The target is a bacterial protein containing a DUF218 domain. The site studied here combines a helical surface, its neighbouring loops and a strand with backbone available for hydrogen bonding.

Target sequence: MVVAVILGKRLNDDGSFSEILQRRMSLALQLYKQEKPDYIIVSGGIANPKAGVAEGQKMYDFLVENGVPEKKLIKETESMTTKENAKYTIPMAISLQTNRLILCTSKEHMNRFYLNPYKLFLKAKKKFGGNFELVKYSD

Starting nanobody sequence: QLQLVESGGGLVQAGGSLRLSCTASGSTYGMGWFRQGPGKEREFVAYIFWSNGATYYADSVKGRFTISRDNAKNTLYLQMNSLKSEDTAVYYCAALTIVRGLGRLVWGKGTRVTVSS

In silico complex, binder last:
Amino acid sequence: MVVAVILGKRLNDDGSFSEILQRRMSLALQLYKQEKPDYIIVSGGIANPKAGVAEGQKMYDFLVENGVPEKKLIKETESMTTKENAKYTIPMAISLQTNRLILCTSKEHMNRFYLNPYKLFLKAKKKFGGNFELVKYSD
Amino acid sequence: QLQLVESGGGLVQAGGSLRLSCTASGSTYGMGWFRQGPGKEREFVAYIFWSNGATYYADSVKGRFTISRDNAKNTLYLQMNSLKSEDTAVYYCAALTIVRGLGRLVWGKGTRVTVSS
Repeated sequence: MVVAVILGKRLNDDGSFSEILQRRMSLALQLYKQEKPDYIIVSGGIANPKAGVAEGQKMYDFLVENGVPEKKLIKETESMTTKENAKYTIPMAISLQTNRLILCTSKEHMNRFYLNPYKLFLKAKKKFGGNFELVKYSD
Repeated sequence: QLQLVESGGGLVQAGGSLRLSCTASGSTYGMGWFRQGPGKEREFVAYIFWSNGATYYADSVKGRFTISRDNAKNTLYLQMNSLKSEDTAVYYCAALTIVRGLGRLVWGKGTRVTVSS
């Protein structure tokens, strides 16, 4: 199984995508067409109480509206941090018998000094005993 | 709503064997065992994928533990052999559910395993 994980970003107060999250969603559509994953997990909870909706739900809806089949989509909506994105989605990937996990986020996030998403996902992979390949996907 | 019920925990001497069971109230994509030792975070033990029966083990239990299933009973088993003191933990059954696209790991309440010297 090839599985992609798309990392969320705090929504605007009206529930719309921030500029950065819009870039991640454009990147997710590109990933869908180019890498043809078996599943896409969109990951993010309610980080903005004023928006009142989980990032994962909004991301899910966007991908459906743009032609990604619902059967390929999984939303994870409890994560509040990048560490929790890894904690909740790595065991899901193991349960899906994943051989290759594509971690998708914007380049600034992927290259962040502190709380680096790739390092956090590697740590979760090691802790949970994942034996899949972890691959970066960014703009 | 999926429910998971574990059983089979207890006190056992080092080198001994124990069999854990977990019964699911409905269909899952797969089921597995995790454990939490004293003062430690919860860690993966073993998983079985429902569609093809493929199994997956943590390195610390390979060759000693065997995961199996009974599809007719929605029941997961963990046969634990050659038990060591470091296997002492609360053992949790977990299952992946996907309902209207929402993915979640569902957890049982756990069953305690104590390995004495």

Residues are numbered sequentially along each chain, without an antibody numbering scheme. At the start, binder G101 and G103 paired with the backbone of target K75, while binder F34, F44, F49, L96 and L105 covered the surface around target P91, S95, L96 and F128. All structures and binding effects described here were computed, and none was measured in a laboratory.

## Mutant 1: Y56S and G103F

With Y56S and G103F, computed binding went down sharply. Binder Y56 had hydrogen-bonded to the backbone of target G129, G130 and N131, and G103 to that of K75. Serine may have been too short or phenylalanine too bulky, but the mutant gave no reliable structure to check.

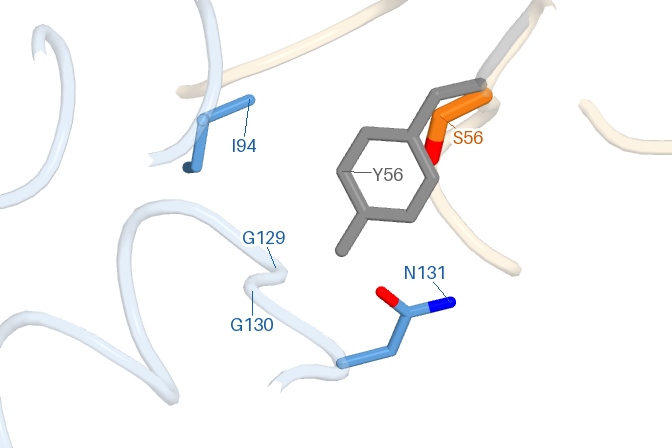
Y56S overlaid on the earlier pose near target I94 and G129 to N131, with the old side chain gray, the new one orange and target residues blue. Only one of the repeated predictions is pictured each time, with dashes for its possible hydrogen bonds; the text follows the consensus of the predictions, so the two can differ.

## Mutant 2: F49L and G101E

Pairing F49L with G101E also sent computed binding far down. Binder F49 had rested against target S95, L96 and Q97, while G101 held the strand. The mutant could not be placed confidently, leaving each edit's role unclear.

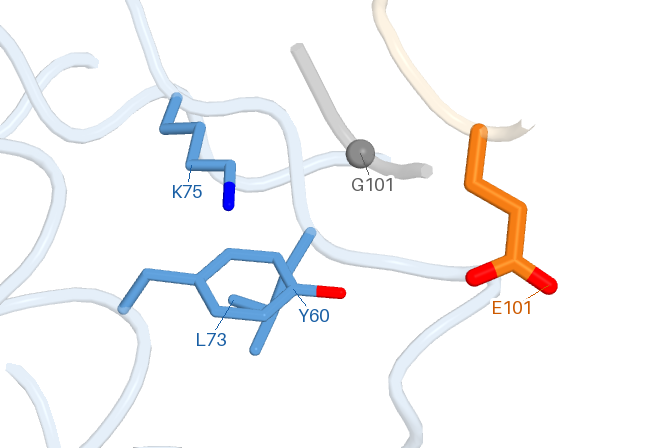
G101E overlaid on the earlier pose, with target Y60, L73 and K75.

## Mutant 3: A54Y and L102W

Computed binding fell steeply after A54Y and L102W. Binder A54 had only grazed target Q97, and L102 had lain against K75 and T77. Two large rings may have crowded the interface, though no dependable pose emerged to show it.

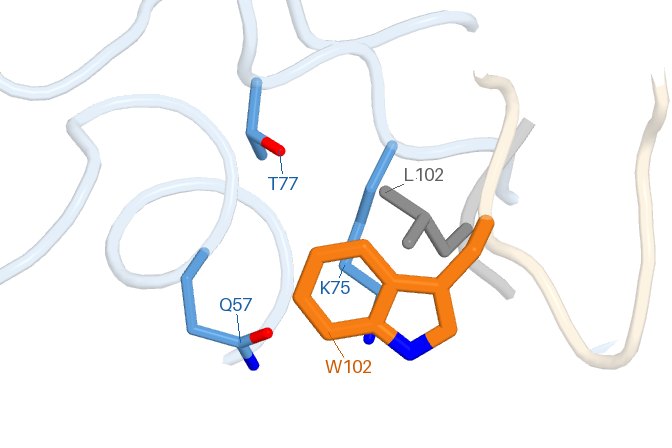
L102W beside target Q57, K75 and T77.

## Mutant 4: Y47L and L102E

Y47L and L102E left computed binding about the same. Binder L47 touched target I94 and S95 but lacked tyrosine's hydrogen bond to S95, and Y56 lost its bond to the N131 backbone. Binder E102 added hydrogen bonds to target T77, perhaps offsetting those losses.

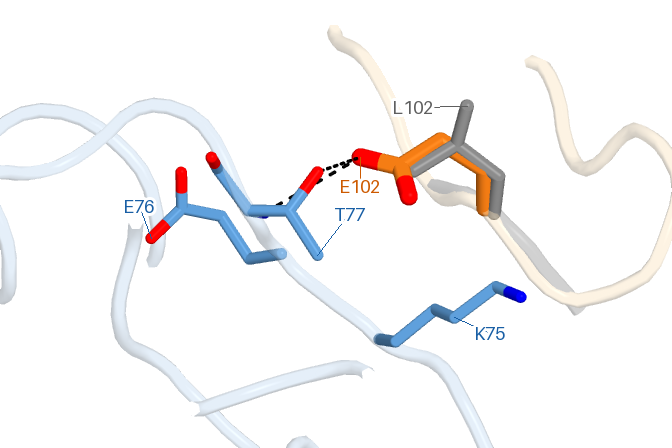
L102E beside target K75, E76 and T77.

## Mutant 5: W50I and L96A

Computed binding held steady with W50I and L96A, so the starting design remained the best design so far. Binder position 50 made no lasting target contact in either form. Alanine gave up most of leucine's packing against target S95 and L96, while binder W107 gained a possibly compensating contact with F128.

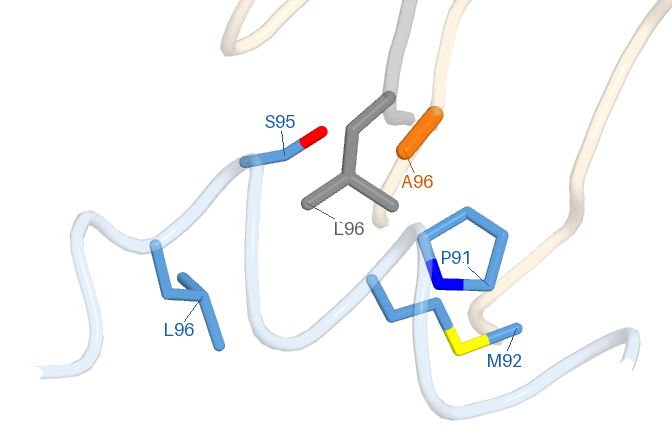
Binder L96A beside target P91, M92, S95 and L96.

## Mutant 6: Y47T and L102Q

With Y47T and L102Q, computed binding went up sharply, and both edits were carried forward in the best design so far. The hydrogen bond from binder position 47 moved from target S95 to Q97. Binder Q102 kept leucine's contacts and added a hydrogen bond to target T77. Elsewhere, binder Y29 bonded to target Y39, and the A54 backbone to Q97.

Polar side chains plausibly suited these polar loop residues. However, E102 had also bonded to T77 without a net gain, and neither edit here was tested alone.

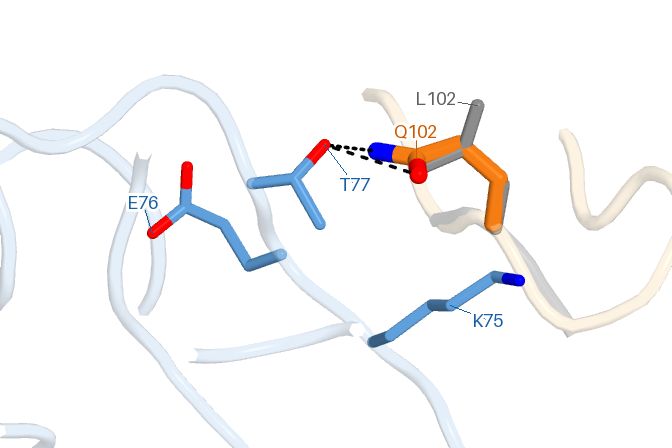
L102Q beside target K75, E76 and T77.

## Mutant 7: G101E and Q102L

G101E and Q102L took computed binding far below the best design so far. Restoring leucine removed the binder amide that had bonded to target T77, and glutamate replaced a flexible glycine beside K75. Without a trustworthy pose, the cause remained uncertain.

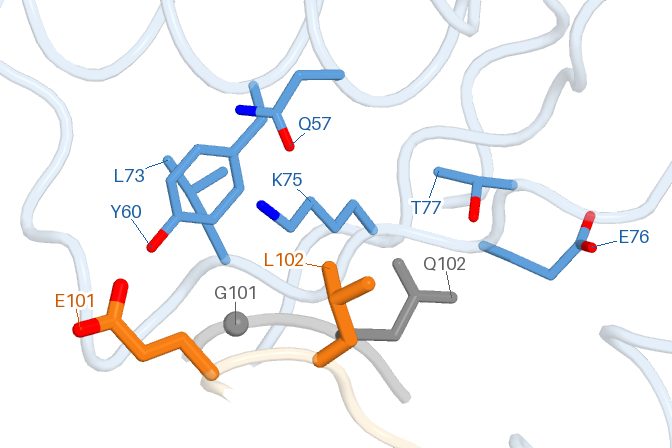
G101E and Q102L overlaid on the earlier pose, with target Y60, L73, K75 and T77.

## Mutant 8: G101K and Q102S

A large drop in computed binding followed G101K and Q102S. Binder K101 kept the backbone bond to target K75 and reached Y60 and E70. S102, however, lost the T77 hydrogen bond and most of its packing, which may have outweighed the new contacts.

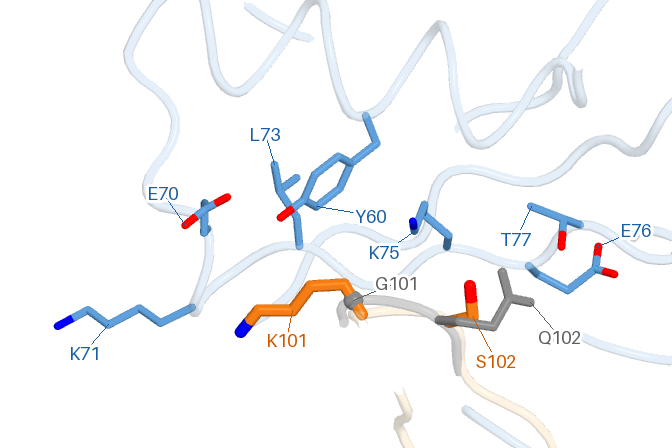
G101K and Q102S beside target Y60, E70, K75 and T77.

## Mutant 9: F49M and L96N

Computed binding went down heavily with F49M and L96N. Binder M49 still touched target L96 and Q97 but lost M1. Binder N96 only brushed target M92, S95 and L96, where leucine had packed. A polar amide was probably a poor match for this largely hydrophobic patch.

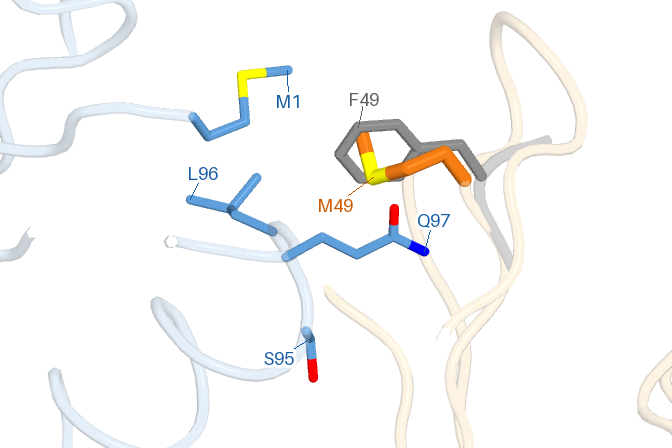
F49M beside target M1, S95, L96 and Q97.

## Mutant 10: G103S and L105P

G103S with L105P greatly lowered computed binding. Binder G103 had paired with target K75, and L105 had covered P91. Replacing glycine and introducing proline both restrict backbone shape, so the loop may have been distorted, but no reliable complex was predicted.

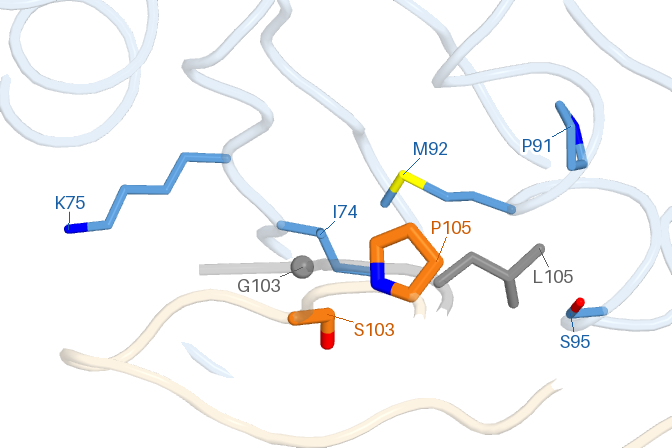
G103S and L105P overlaid on the earlier pose, with target I74, K75, P91, M92 and S95.

## Mutant 11: T47Y and L96F

After T47Y and L96F, computed binding dropped a long way. Binder Y47 returned to target S95 at the expense of the Q97 bond, and binder F44 lost a backbone bond to F128. F96 touched the same residues as leucine had. This hinted that threonine mattered, although phenylalanine's bulk could also have contributed.

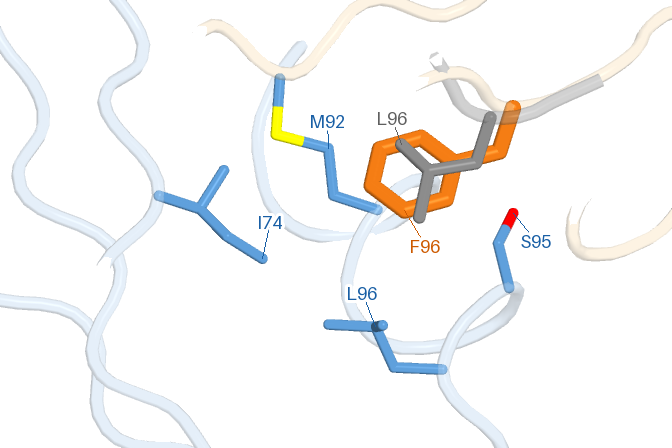
Binder L96F beside target I74, M92, S95 and L96.

## Mutant 12: L96V and L105Y

L96V and L105Y drove computed binding far down. Binder V96 traded target L96 for P91, and Y105 reached F128 as well as P91. The whole nanobody shifted, losing packing between its E41 and target K127 and between its F44 and target I94. The local gains seem to have cost the broader fit.

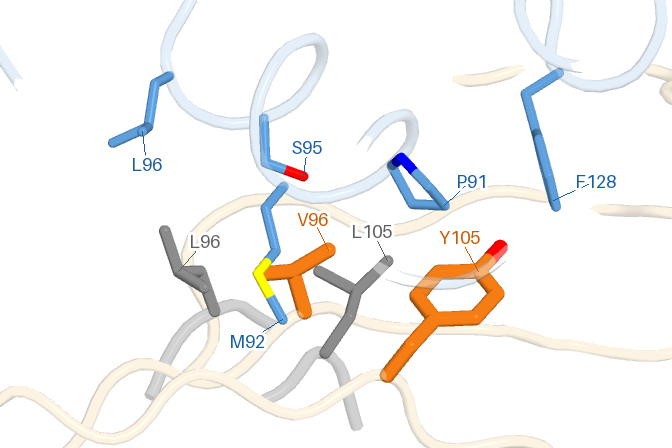
Binder L96V and L105Y beside target P91, M92, S95, L96 and F128.

## Mutant 13: F49Y and Q102P

Computed binding fell sharply with F49Y and Q102P. Proline could not reproduce glutamine's bond to target T77 and may have bent the strand-pairing loop, while tyrosine added a hydroxyl near target M1, L96 and Q97. The pose was too uncertain to separate these effects.

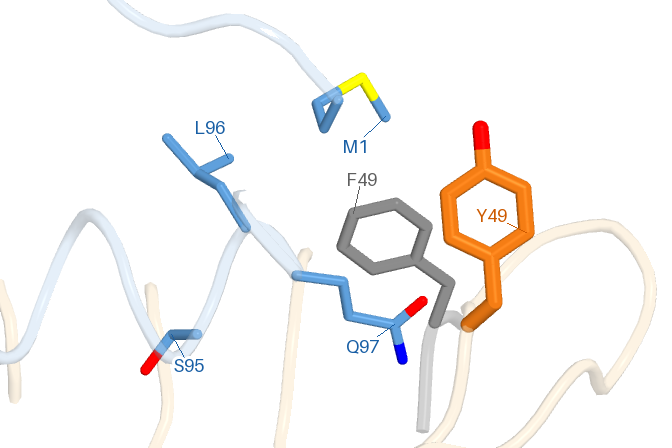
F49Y overlaid on the earlier pose, with target M1, S95, L96 and Q97.

## Mutant 14: R104K and L105A

R104K and L105A brought computed binding down, though less severely. Binder K104 preserved the salt bridge to target E78, whereas A105 hardly reached P91. Lost hydrophobic packing was a plausible cause, alongside lost contacts from binder F49 to target Q97 and from Y56 to N131.

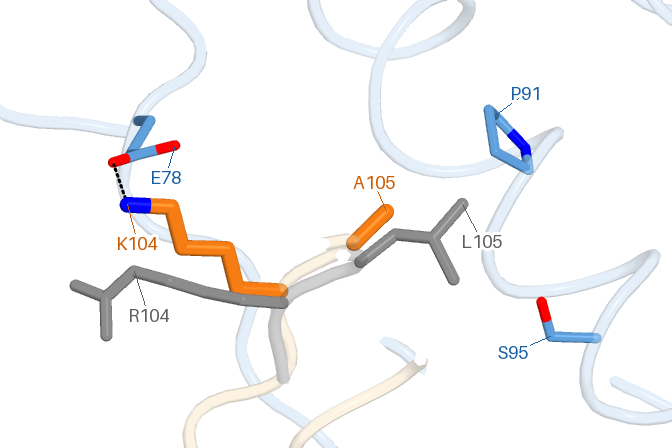
R104K and L105A beside target E78, P91 and S95.

## Mutant 15: F49L and G101E

Applied to the best design so far, F49L and G101E left computed binding essentially unchanged. Binder L49 kept target L96 and Q97 but lost M1. E101 retained the K75 backbone bond and hydrogen-bonded to target Y60, but sat near the negative E70, where repulsion may have cancelled the benefit.

The same pair had been very costly in mutant 2, before T47 and Q102 were present, so its effect depended on the surrounding sequence.

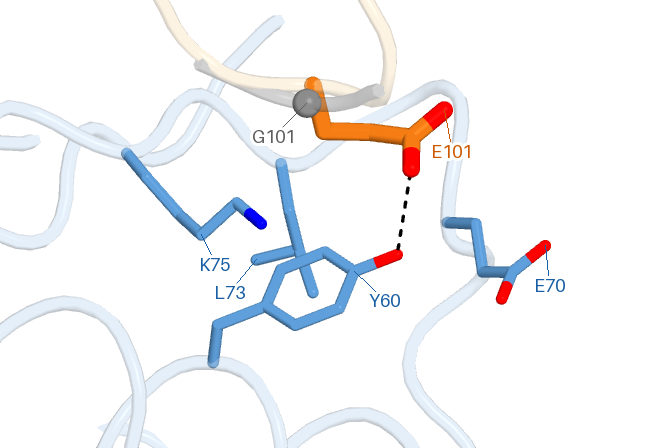
G101E beside target Y60, E70, L73 and K75.

## Mutant 16: F49V and Q102N

Computed binding stayed about level with F49V and Q102N, and neither edit was kept. Binder V49 touched only target Q97, and N102 only K75, with no T77 bond. The contacts did not explain why these losses were tolerated.

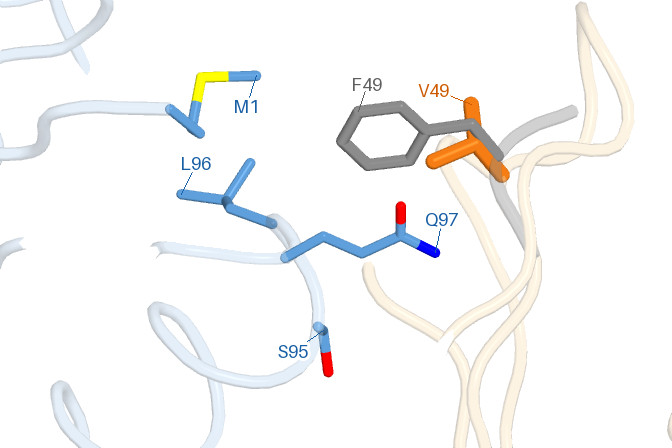
F49V beside target M1, S95, L96 and Q97.

## Mutant 17: F49L and G101N

With F49L and G101N, computed binding went up, and both edits were kept. Binder L49 again lay against target L96 and Q97. N101 preserved the K75 pairing and hydrogen-bonded to target Y60 and the backbones of E70 and L73, while binder W107 gained contact with F128.

This design differed from mutant 15 only at position 101, isolating asparagine's advantage over glutamate. The likely reason is that a neutral amide can donate hydrogen bonds to backbone carbonyls without repelling E70.

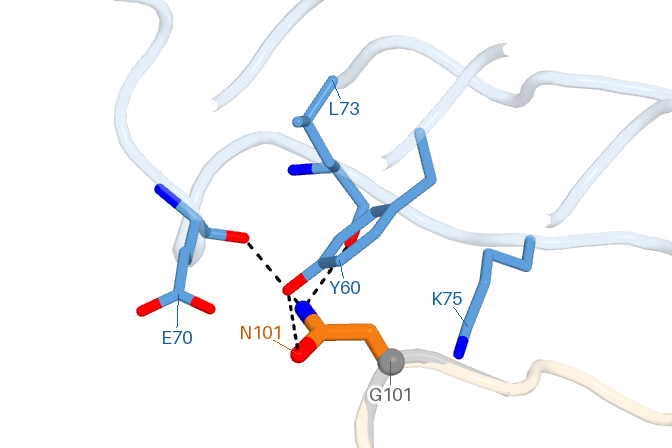
G101N beside target Y60, E70, L73 and K75.

## The final design and what the target wants

Mutant 17 was the best design overall. It carried Y47T, F49L, G101N and L102Q, and its computed binding was far above that of the start.

Final sequence: QLQLVESGGGLVQAGGSLRLSCTASGSTYGMGWFRQGPGKEREFVATILWSNGATYYADSVKGRFTISRDNAKNTLYLQMNSLKSEDTAVYYCAALTIVRNQGRLVWGKGTRVTVSS

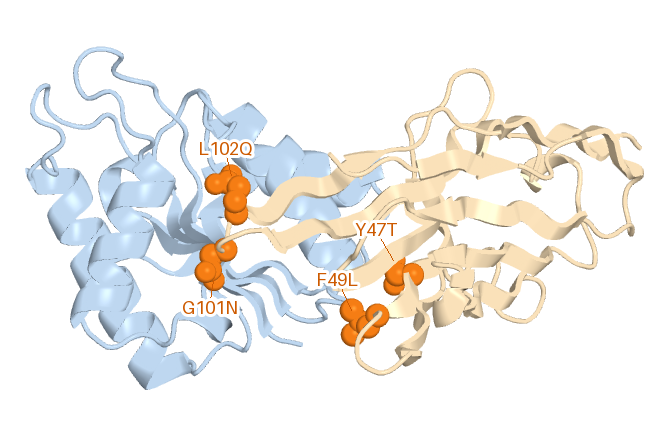
The final complex, with the target pale blue, the binder pale orange and side chains that differ from the start as orange spheres.

The predictions favor a binder loop that pairs with the backbone of target K75 through positions 101 and 103, supported by neutral amides: N101 toward target Y60, E70 and L73, and Q102 toward T77, although that last bond was not indispensable. They also favor a small polar T47 facing target Q97, an edit whose gain came jointly with Q102.

Along the target's helical surface, they favor leucines at binder positions 96 and 105, with F34, F44 and W107 around target I94 and F128. Binder position 49 accepted phenylalanine, leucine or valine in suitable combinations. At the edges, the best design retained Y56 by target N131, E41 opposite K127 and R104 opposite E78.

Since edits always came in pairs, the warnings are tentative. The predictions argue against proline in the strand-pairing loop, replacing binder G103 or L105, shortening Y56, and placing a polar or aromatic residue at binder position 96. At position 101, they favor a neutral amide over either charge.